# Editing a minibinder against a phage tail assembly protein

A glutamine on a helix of the target, a phage tail assembly protein, stood out at this site for its hydrogen bonds to the backbone of the starting minibinder. Around it lay nonpolar helical surface, several acidic side chains and a stretch of strand. All structures and binding effects here were computed rather than measured, and they may be mistaken.

Target sequence: MEFKTKSGKKVVFKDVSIDEKDMLLDSTEYTYKEDGKTIDSLVMANSTITKWIRTGLDGDTSDEFLKTLSMGDRTDIFLALQEYILVGEEKASK

Starting binder sequence: DQLNTAKASTIDEILEAVRKEGLTSIKDIFYFVVDYIEEHSEDPDAPLFLAPIAREVHAAVLN

The predicted pose of the binder on its target:
Amino acid sequence: MEFKTKSGKKVVFKDVSIDEKDMLLDSTEYTYKEDGKTIDSLVMANSTITKWIRTGLDGDTSDEFLKTLSMGDRTDIFLALQEYILVGEEKASK
Amino acid sequence: DQLNTAKASTIDEILEAVRKEGLTSIKDIFYFVVDYIEEHSEDPDAPLFLAPIAREVHAAVLN
């Protein structure tokens, strides 16, 4: 599936295997704050975002390519990849 | 209870609302979680956790 970020970067999402999907979801853990129940959003590591991008994109995922992506571009891709991988390419066709 | 159940109850509130709406598919649950986080969360990084949250809620609904 082709995807274009808000800045106009074009990437292609690949259909990941069941094992790859499980690996990404299992490795994407959130940690709780001191109360043990509130999500600590400061724990989301850039390496986690990079792992999703490298696994979920088809074609060029080299460090050179990734350096061309702004943090906004990476965030756009990451959010779209979560939907694509978790829900599938047939998100709400309506 | 009264104390710090508010944020733990964010996941529980999503789960309760999903069950009340009768949502069982990961697609419906994912988009419900998107809307819920956007409407209720003040954390700008919460959308980064949409997939793990939706997966957790979906698993709980099926059990």
């Amino acid at each position: 599936m082709e995807f274009k970020t808000k800045s106009g970067k074009k990437v292609v999402f690949k259909d990941v295997s069941i094992d790859e999907k499980d690996m990404l979801l299992d490795s994407t853990e959130y940690t709780y704050k001191e109360d043990g129940k509130t999500i600590d959003s400061l724990v989301m590591a850039n390496s986690t975002i990079t792992k999703w991008i490298r696994t979920g994109l088809d074609g060029d995922t080299s460090d050179e390519f990734l350096k061309t992506l702004s943090m906004g571009d990476r965030t756009d891709i990451f959010l779209a990849l979560q939907e694509y991988i978790l829900v599938g390419e047939e998100k709400a066709s309506k | 209870d009264q104390l710090n159940t508010a944020k733990a109850s964010t996941i529980d509130e999503i789960l309760e609302a999903v069950r009340k709406e009768g949502l069982t598919s990961i697609k419906d649950i994912f988009y419900f979680v998107v809307d819920y986080i956007e409407e209720h969360s003040e954390d700008p990084d919460a959308p980064l956790f949409l997939a793990p949250i939706a997966r957790e809620v979906h698993a709980a609904v099926l059990n």

That glutamine, target Q82, bonded to the backbone of binder L48, L50 and A51 in helix 3. Binder helix 2 rested against target E83, L86 and V87, while binder N4, K7 and A8, in and just after strand 1, touched target D35, T38 and K37 respectively. Each trial began from the best design so far, and every edited position belonged to the binder.

## Binder helices 2 and 3

Trial 1 changed I to L at position 26, F to Y at 49 and A to L at 51, and under this variant interaction with the target was predicted to be disfavoured. I26 in helix 2 had touched target L86, while in helix 3, F49 had lain among target Y30, I39, S41 and M44, and A51 against Q82. The variant could not be placed reliably. Crowding near Q82 was plausible, but no edit was isolated, and the starting design was kept.

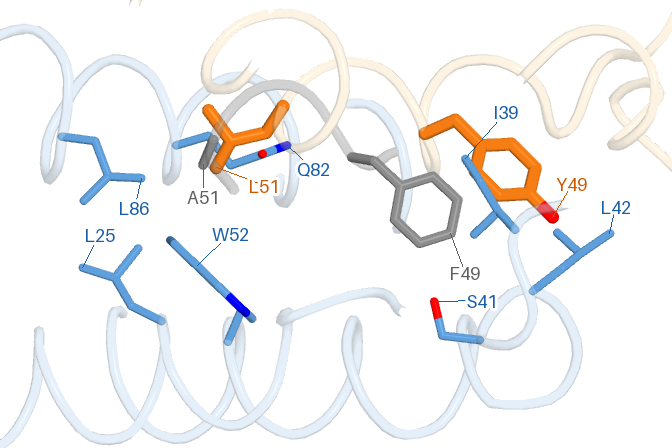
F to Y at 49 and A to L at 51, with old side chains gray, new ones orange and target residues, including I39, S41 and Q82, blue. Here and below, any dashes link polar atoms that lie close in one sampled model; the text counts only contacts that most of the models share.

In trial 2, predicted binding after E to K at position 38 was about the same. Neither side chain at this helix 2 position held a lasting target contact. The binder shifted, bringing F30 onto target Q82 and P47 onto target I49 and T75, while L48 left target F78 and F49 left target I39. These gains and losses may have cancelled, and the edit was not kept.

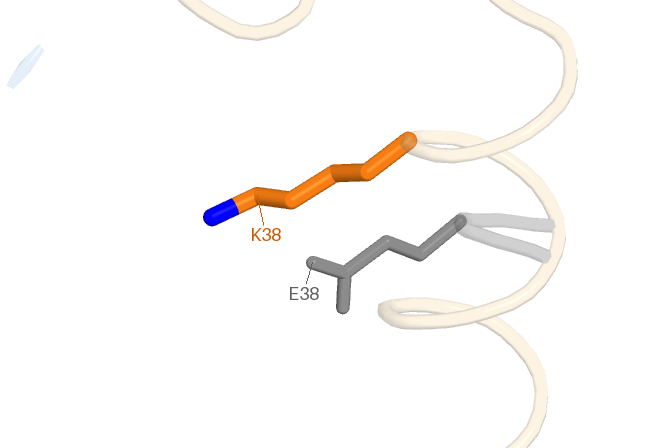
E to K at 38, with no target residue near enough to draw.

Trial 3 modelled A to R at position 54, which appeared to impair binding severely. A54 in helix 3 had only grazed target L86, and the arginine variant had no dependable bound arrangement. A long, charged side chain probably fitted poorly where a methyl group had sat beside a leucine. Alanine stayed.

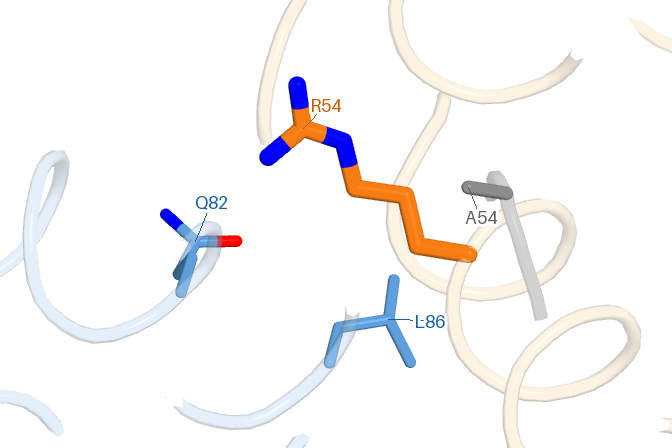
A to R at 54, overlaid on the earlier pose beside target Q82 and L86.

In trial 4, A to Q at position 54 rendered the binder far less potent in the prediction. The light touch on target L86 again gave way to an uncertain placement, and the edit was dropped. Since glutamine is neutral, size or polarity seemed a better explanation for both results than charge alone.

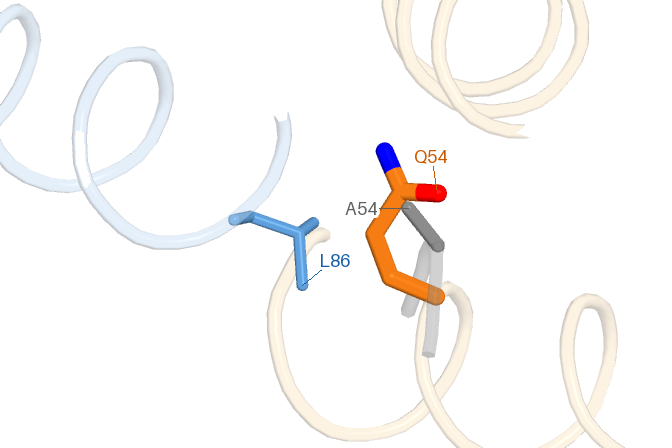
A to Q at 54, overlaid on the earlier pose beside target L86.

Under trial 5's edits, F to M at position 30, A to E at 51 and R to G at 55, the modelled interaction was strongly disfavoured. F30 in helix 2 had covered target E83, L86 and V87, A51 had met Q82, and R55 in helix 3 had leaned on target L25 and formed a salt bridge with D26. No trustworthy complex emerged. Glycine cannot make that bridge and tends to loosen helices, though any of the edits could have contributed. None was kept.

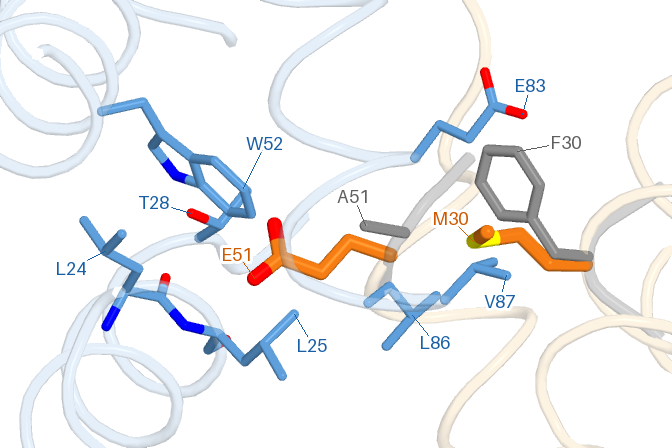
A to E at 51 and F to M at 30, overlaid on the earlier pose near target L25, W52, E83, L86 and V87.

In trial 6, computed binding after D to S at position 45, F to E at 49 and A to L at 51 was far weaker. These helix 3 residues had touched target S41, the patch around M44, and Q82, respectively. The new contacts could not be established, but putting a carboxylate on a largely nonpolar patch was one likely cost. The set was discarded.

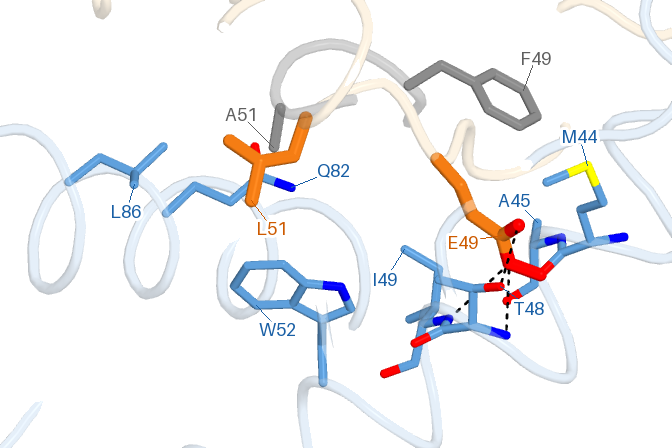
F to E at 49 and A to L at 51, with target M44, I49, W52 and Q82.

Trial 7 modelled F to L at position 30, and it appeared to impair binding greatly. Without the ring that had spanned target E83, L86 and V87, the binder found no clear position. Leucine is also hydrophobic, so the broad, flat shape of phenylalanine probably mattered. F30 was retained.

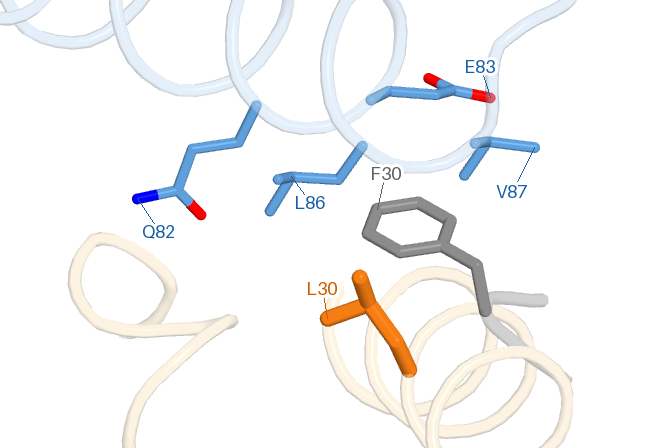
F to L at 30, with target Q82, E83, L86 and V87.

In trial 8, E to K at position 42 made the binder far more potent at binding, as predicted. This loop residue had no persistent target contact before or after, but the binder moved. Its Q2 gained a backbone hydrogen bond with target N46, and L3 settled on target V43 and A45, while F49 left target Y30 and I39, and P52 left Y30. The charge reversal may have suited the acidic site, although direct contacts did not explain the result and the same swap at 38 had made little difference. This became the best design so far.

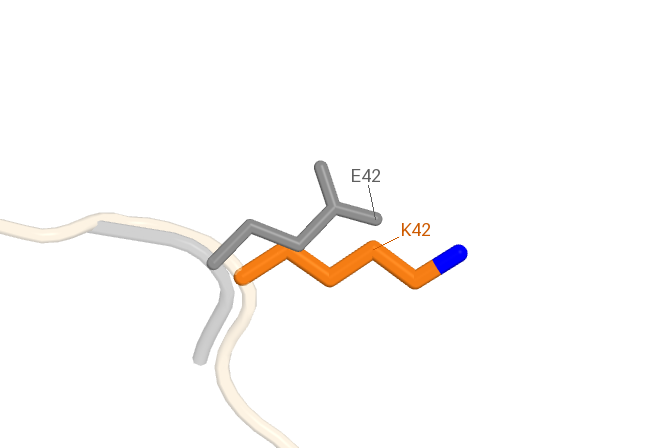
E to K at 42, with the old binder overlaid on the new pose and no target residue within drawing range.

## Binder strand 1 and the helical face

Trial 9 changed L to F at position 3, I to N at 11 and R to S at 55, and interaction was predicted to be heavily disfavoured. F3 lost the leucine's hold on target V43 and A45. In helix 1, I11 had brushed target L42, whereas N11 hydrogen-bonded to target Y30 and Y32. S55 still touched target L25 but lacked the bond to its backbone and the salt bridge with D26.

The binder also shifted, breaking the backbone bonds from its Q2, N4 and A6 to target N46, M44 and L42. Such bonds pair strands as in a β-sheet, and the new contacts apparently could not make up for the losses. The edits were dropped.

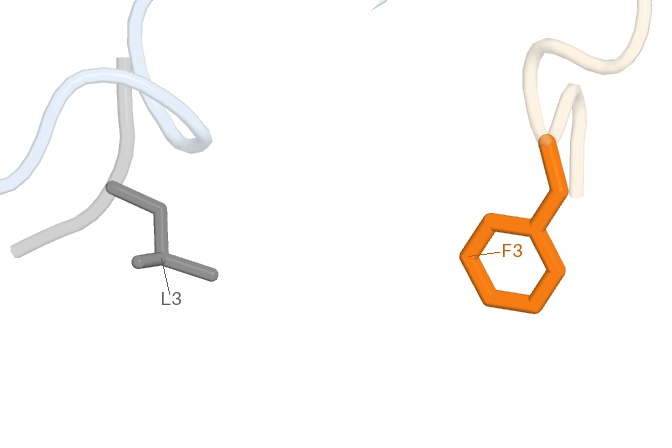
L to F at 3, with the old binder overlaid on the new pose and no target residue close enough to show.

In trial 10, modelled binding after A to G at position 6, L to G at 48 and E to D at 56 was much weaker. G6 in strand 1 lost the backbone pairing with target L42 and only skimmed K37. G48 kept its backbone bond to target Q82 but lost the packing on F78, and D56 in helix 3 still hydrogen-bonded to target Y30. The binder moved, and Q2 and L3 lost their contacts. Added flexibility and lost nonpolar surface were both plausible causes, and nothing was carried forward.

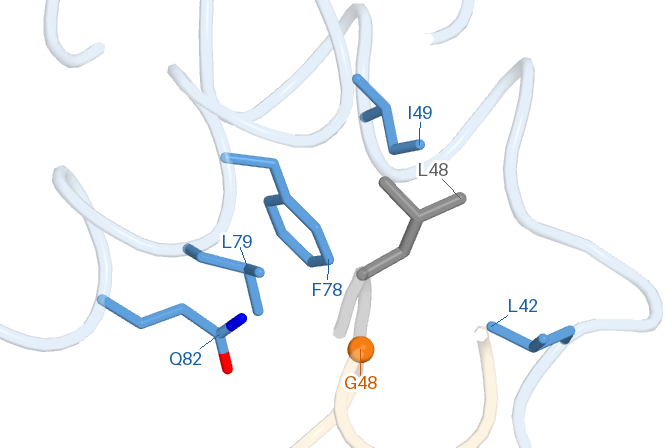
L to G at 48, with target L42, I49, F78, L79 and Q82.

Trial 11 modelled A to S at position 8, I to R at 26 and F to Y at 30, which together appeared to impair binding sharply. A8 in helix 1 had paired with the backbone of target D40 and touched I39 and S41, while I26 and F30 had shared target L86. Each edit added polarity at a packing position, a possible cause that went unconfirmed because the variant's placement was uncertain. The set was rejected.

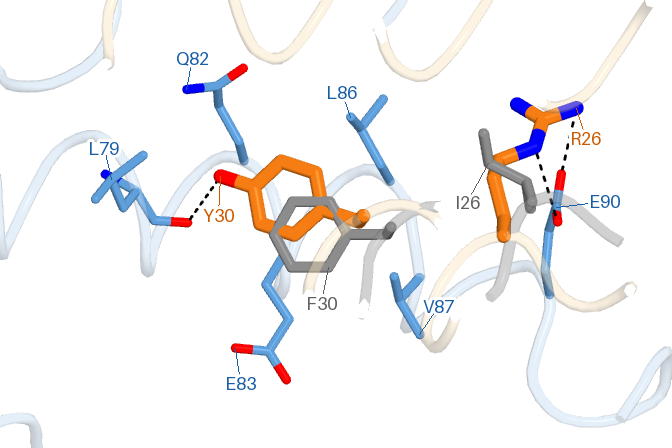
F to Y at 30 and I to R at 26, with target Q82, E83, L86, V87 and E90.

In trial 12, F to M at position 30, L to W at 48 and F to I at 49 left the binder with far lower predicted potency. F30 had covered target Q82, E83, L86 and V87, L48 had met target F78, and F49 had by then lain on target L42, V43 and M44. No reliable complex was obtained, and the edits were dropped. All the replacements were hydrophobic, which suggested that shape mattered at one or more of these positions.

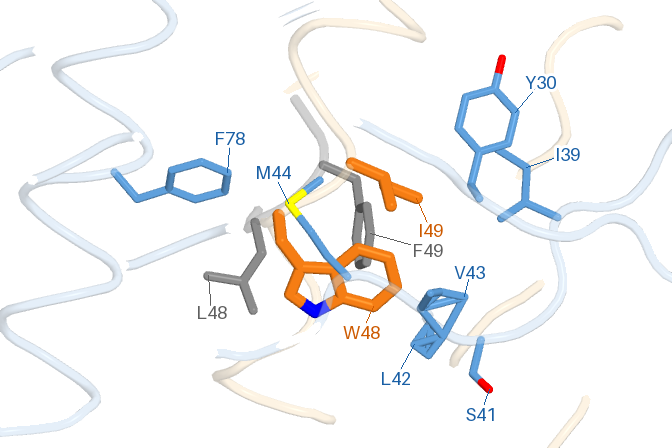
L to W at 48 and F to I at 49, with target L42, V43, M44 and F78.

## The binder's N-terminal segment and helix edges

Under trial 13's edits, Q to M at position 2, A to V at 6 and P to R at 47, the computed interaction was favoured. M2, in the opening loop, kept the backbone bond with target N46. V6 kept the pairing with target L42 and also packed against it, as suits a branched residue that favours strands. In helix 3, R47 rested on target L79, which proline had scarcely reached. Binder F49 and E56 stopped packing on target T28 and Y30, respectively. Credit could not be divided, and all three edits entered the best design so far.

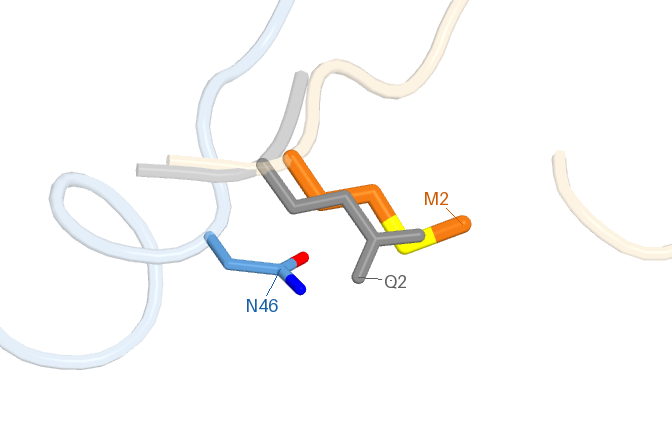
Q to M at 2, with target N46.

In trial 14, expected binding after R to I at position 47 was essentially the same. Both residues lay against target L79, and binder F49 regained target T28. The contact with L79 therefore seemed to rely on aliphatic carbon more than on charge. Arginine stayed.

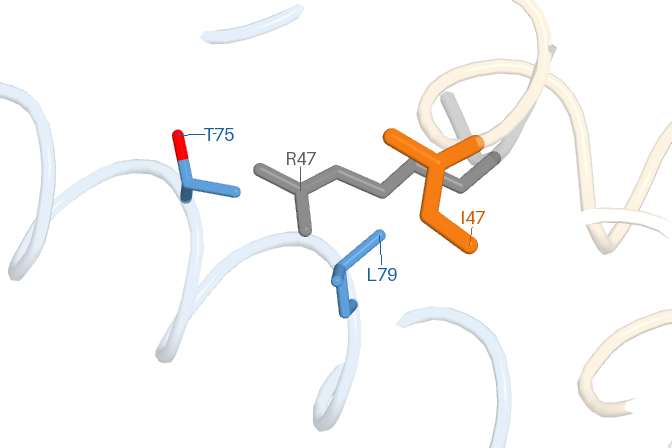
R to I at 47, with target T75 and L79.

Trial 15 modelled T to F at position 5, I to V at 11 and K to R at 27, and the combination appeared to enhance binding. F5 in strand 1 packed against target V43, where threonine had only brushed L42 and V43. V11 preserved the contact with target L42, and R27 in helix 2 kept target V87 but let go of E90. Better cover of the nonpolar V43 was a reasonable explanation, though that edit was never tested alone. All three were carried forward.

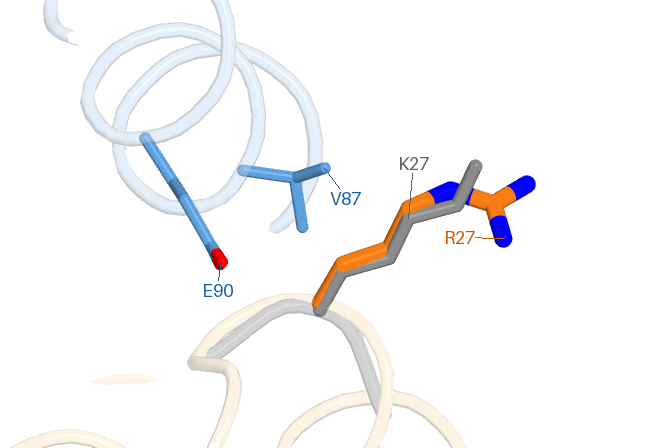
K to R at 27, with target V87 and E90.

In trial 16, R to Y at position 47 rendered the modelled binder far less potent. Arginine had lain on target L79, and the tyrosine variant could not be positioned with confidence. Since proline, arginine and isoleucine had all been accommodated, the rigid aromatic ring may have been too wide. The edit was discarded.

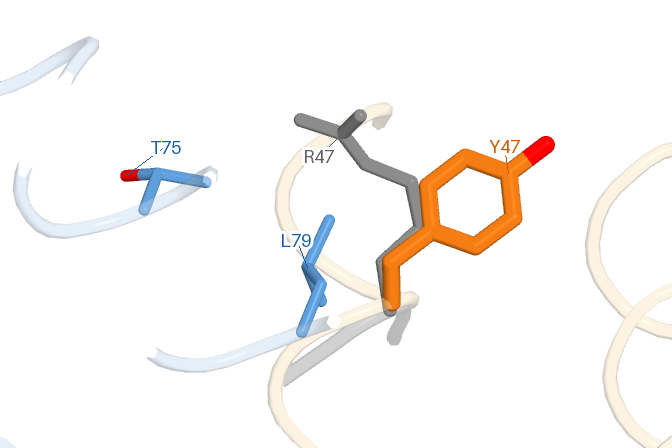
R to Y at 47, overlaid on the earlier pose beside target T75 and L79.

Trial 17 changed V to H at position 6, and interaction was predicted to be strongly disfavoured. H6 lost both the backbone bond and the packing with target L42, and only grazed D40 and S41. Binder D1 moved from target S47 to N46, and M2 onto target V43. The larger, more polar histidine seemed to have pushed the strand out of register, and valine was retained.

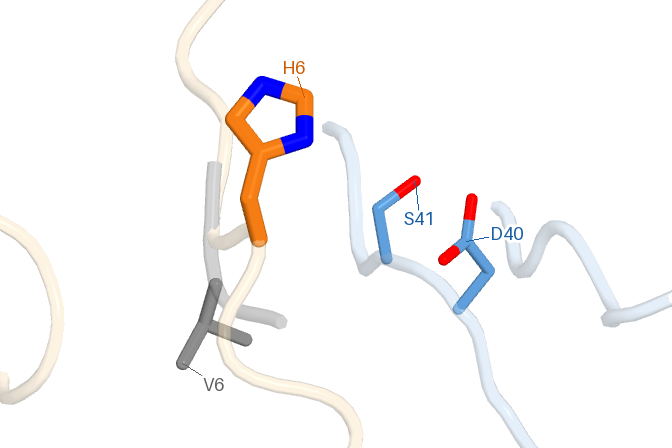
V to H at 6, with the old binder overlaid on the new pose near target D40 and S41.

In trial 18, predicted binding after D to H at position 1 was weaker. At the tip of the opening loop, D1 had hydrogen-bonded to the side chain and backbone of target S47. H1 held no stable contact, and binder M2 stopped packing on target N46. A small carboxylate readily accepts such bonds, which probably explained the preference. D1 stayed.

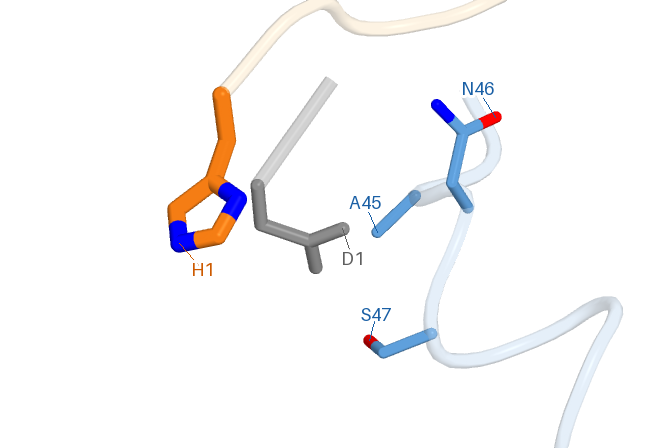
D to H at 1, with target A45, N46 and S47.

Trial 19 modelled V to W at position 6, I to N at 26 and I to F at 53, which appeared to impair binding severely. V6 had paired with target L42, I53 in helix 3 had lightly touched the same leucine, and I26 had rested on target L86 and E90. The variant's contacts were unresolved, so crowding around L42 and lost nonpolar contact at L86 remained conjectures. The edits were not kept.

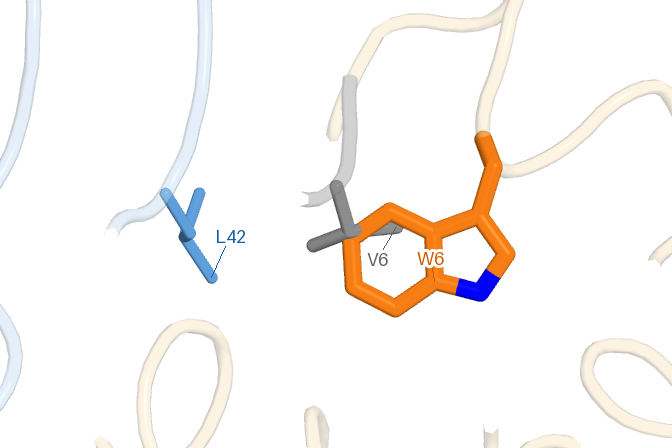
V to W at 6, overlaid on the earlier pose beside target L42.

## The whole interface

The best design overall came from trial 15. It had a confidently modelled interface and was predicted to bind far better than the start. It carried Q to M at position 2, T to F at 5, A to V at 6, I to V at 11, K to R at 27, E to K at 42 and P to R at 47.

Final binder sequence: DMLNFVKASTVDEILEAVRKEGLTSIRDIFYFVVDYIEEHSKDPDARLFLAPIAREVHAAVLN

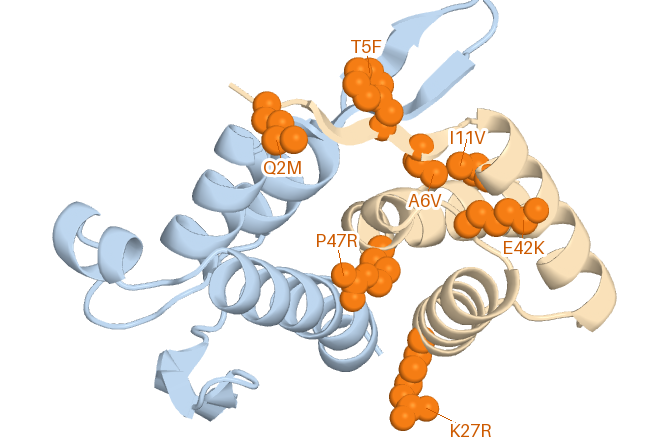
The final complex, with the target pale blue, the binder pale orange and side chains that differ from the start as orange spheres.

The predictions favoured a binder whose residues 2, 4, 6 and 8 paired by their backbones with target N46, M44, L42 and D40. In the best design, nonpolar L3, F5, V6 and V11 covered target L42, V43 and A45. Single edits supported valine over histidine at 6 and aspartate over histidine at 1, beside target S47. Lysine was strongly favoured over glutamate at binder position 42, despite making no steady contact.

On the helical face, the predictions favoured phenylalanine at 30 and a small alanine at 54, both near target L86, and arginine or isoleucine at 47 against target L79. The best design also kept nonpolar I26, L48 and F49, backbone bonds from L50 and A51 to target Q82, and the salt bridge from R55 to target D26, though none of these was tested alone. The edits most clearly disfavoured in the predictions were long polar side chains at 54, leucine at 30, tyrosine at 47 and those that disturbed the strand pairing.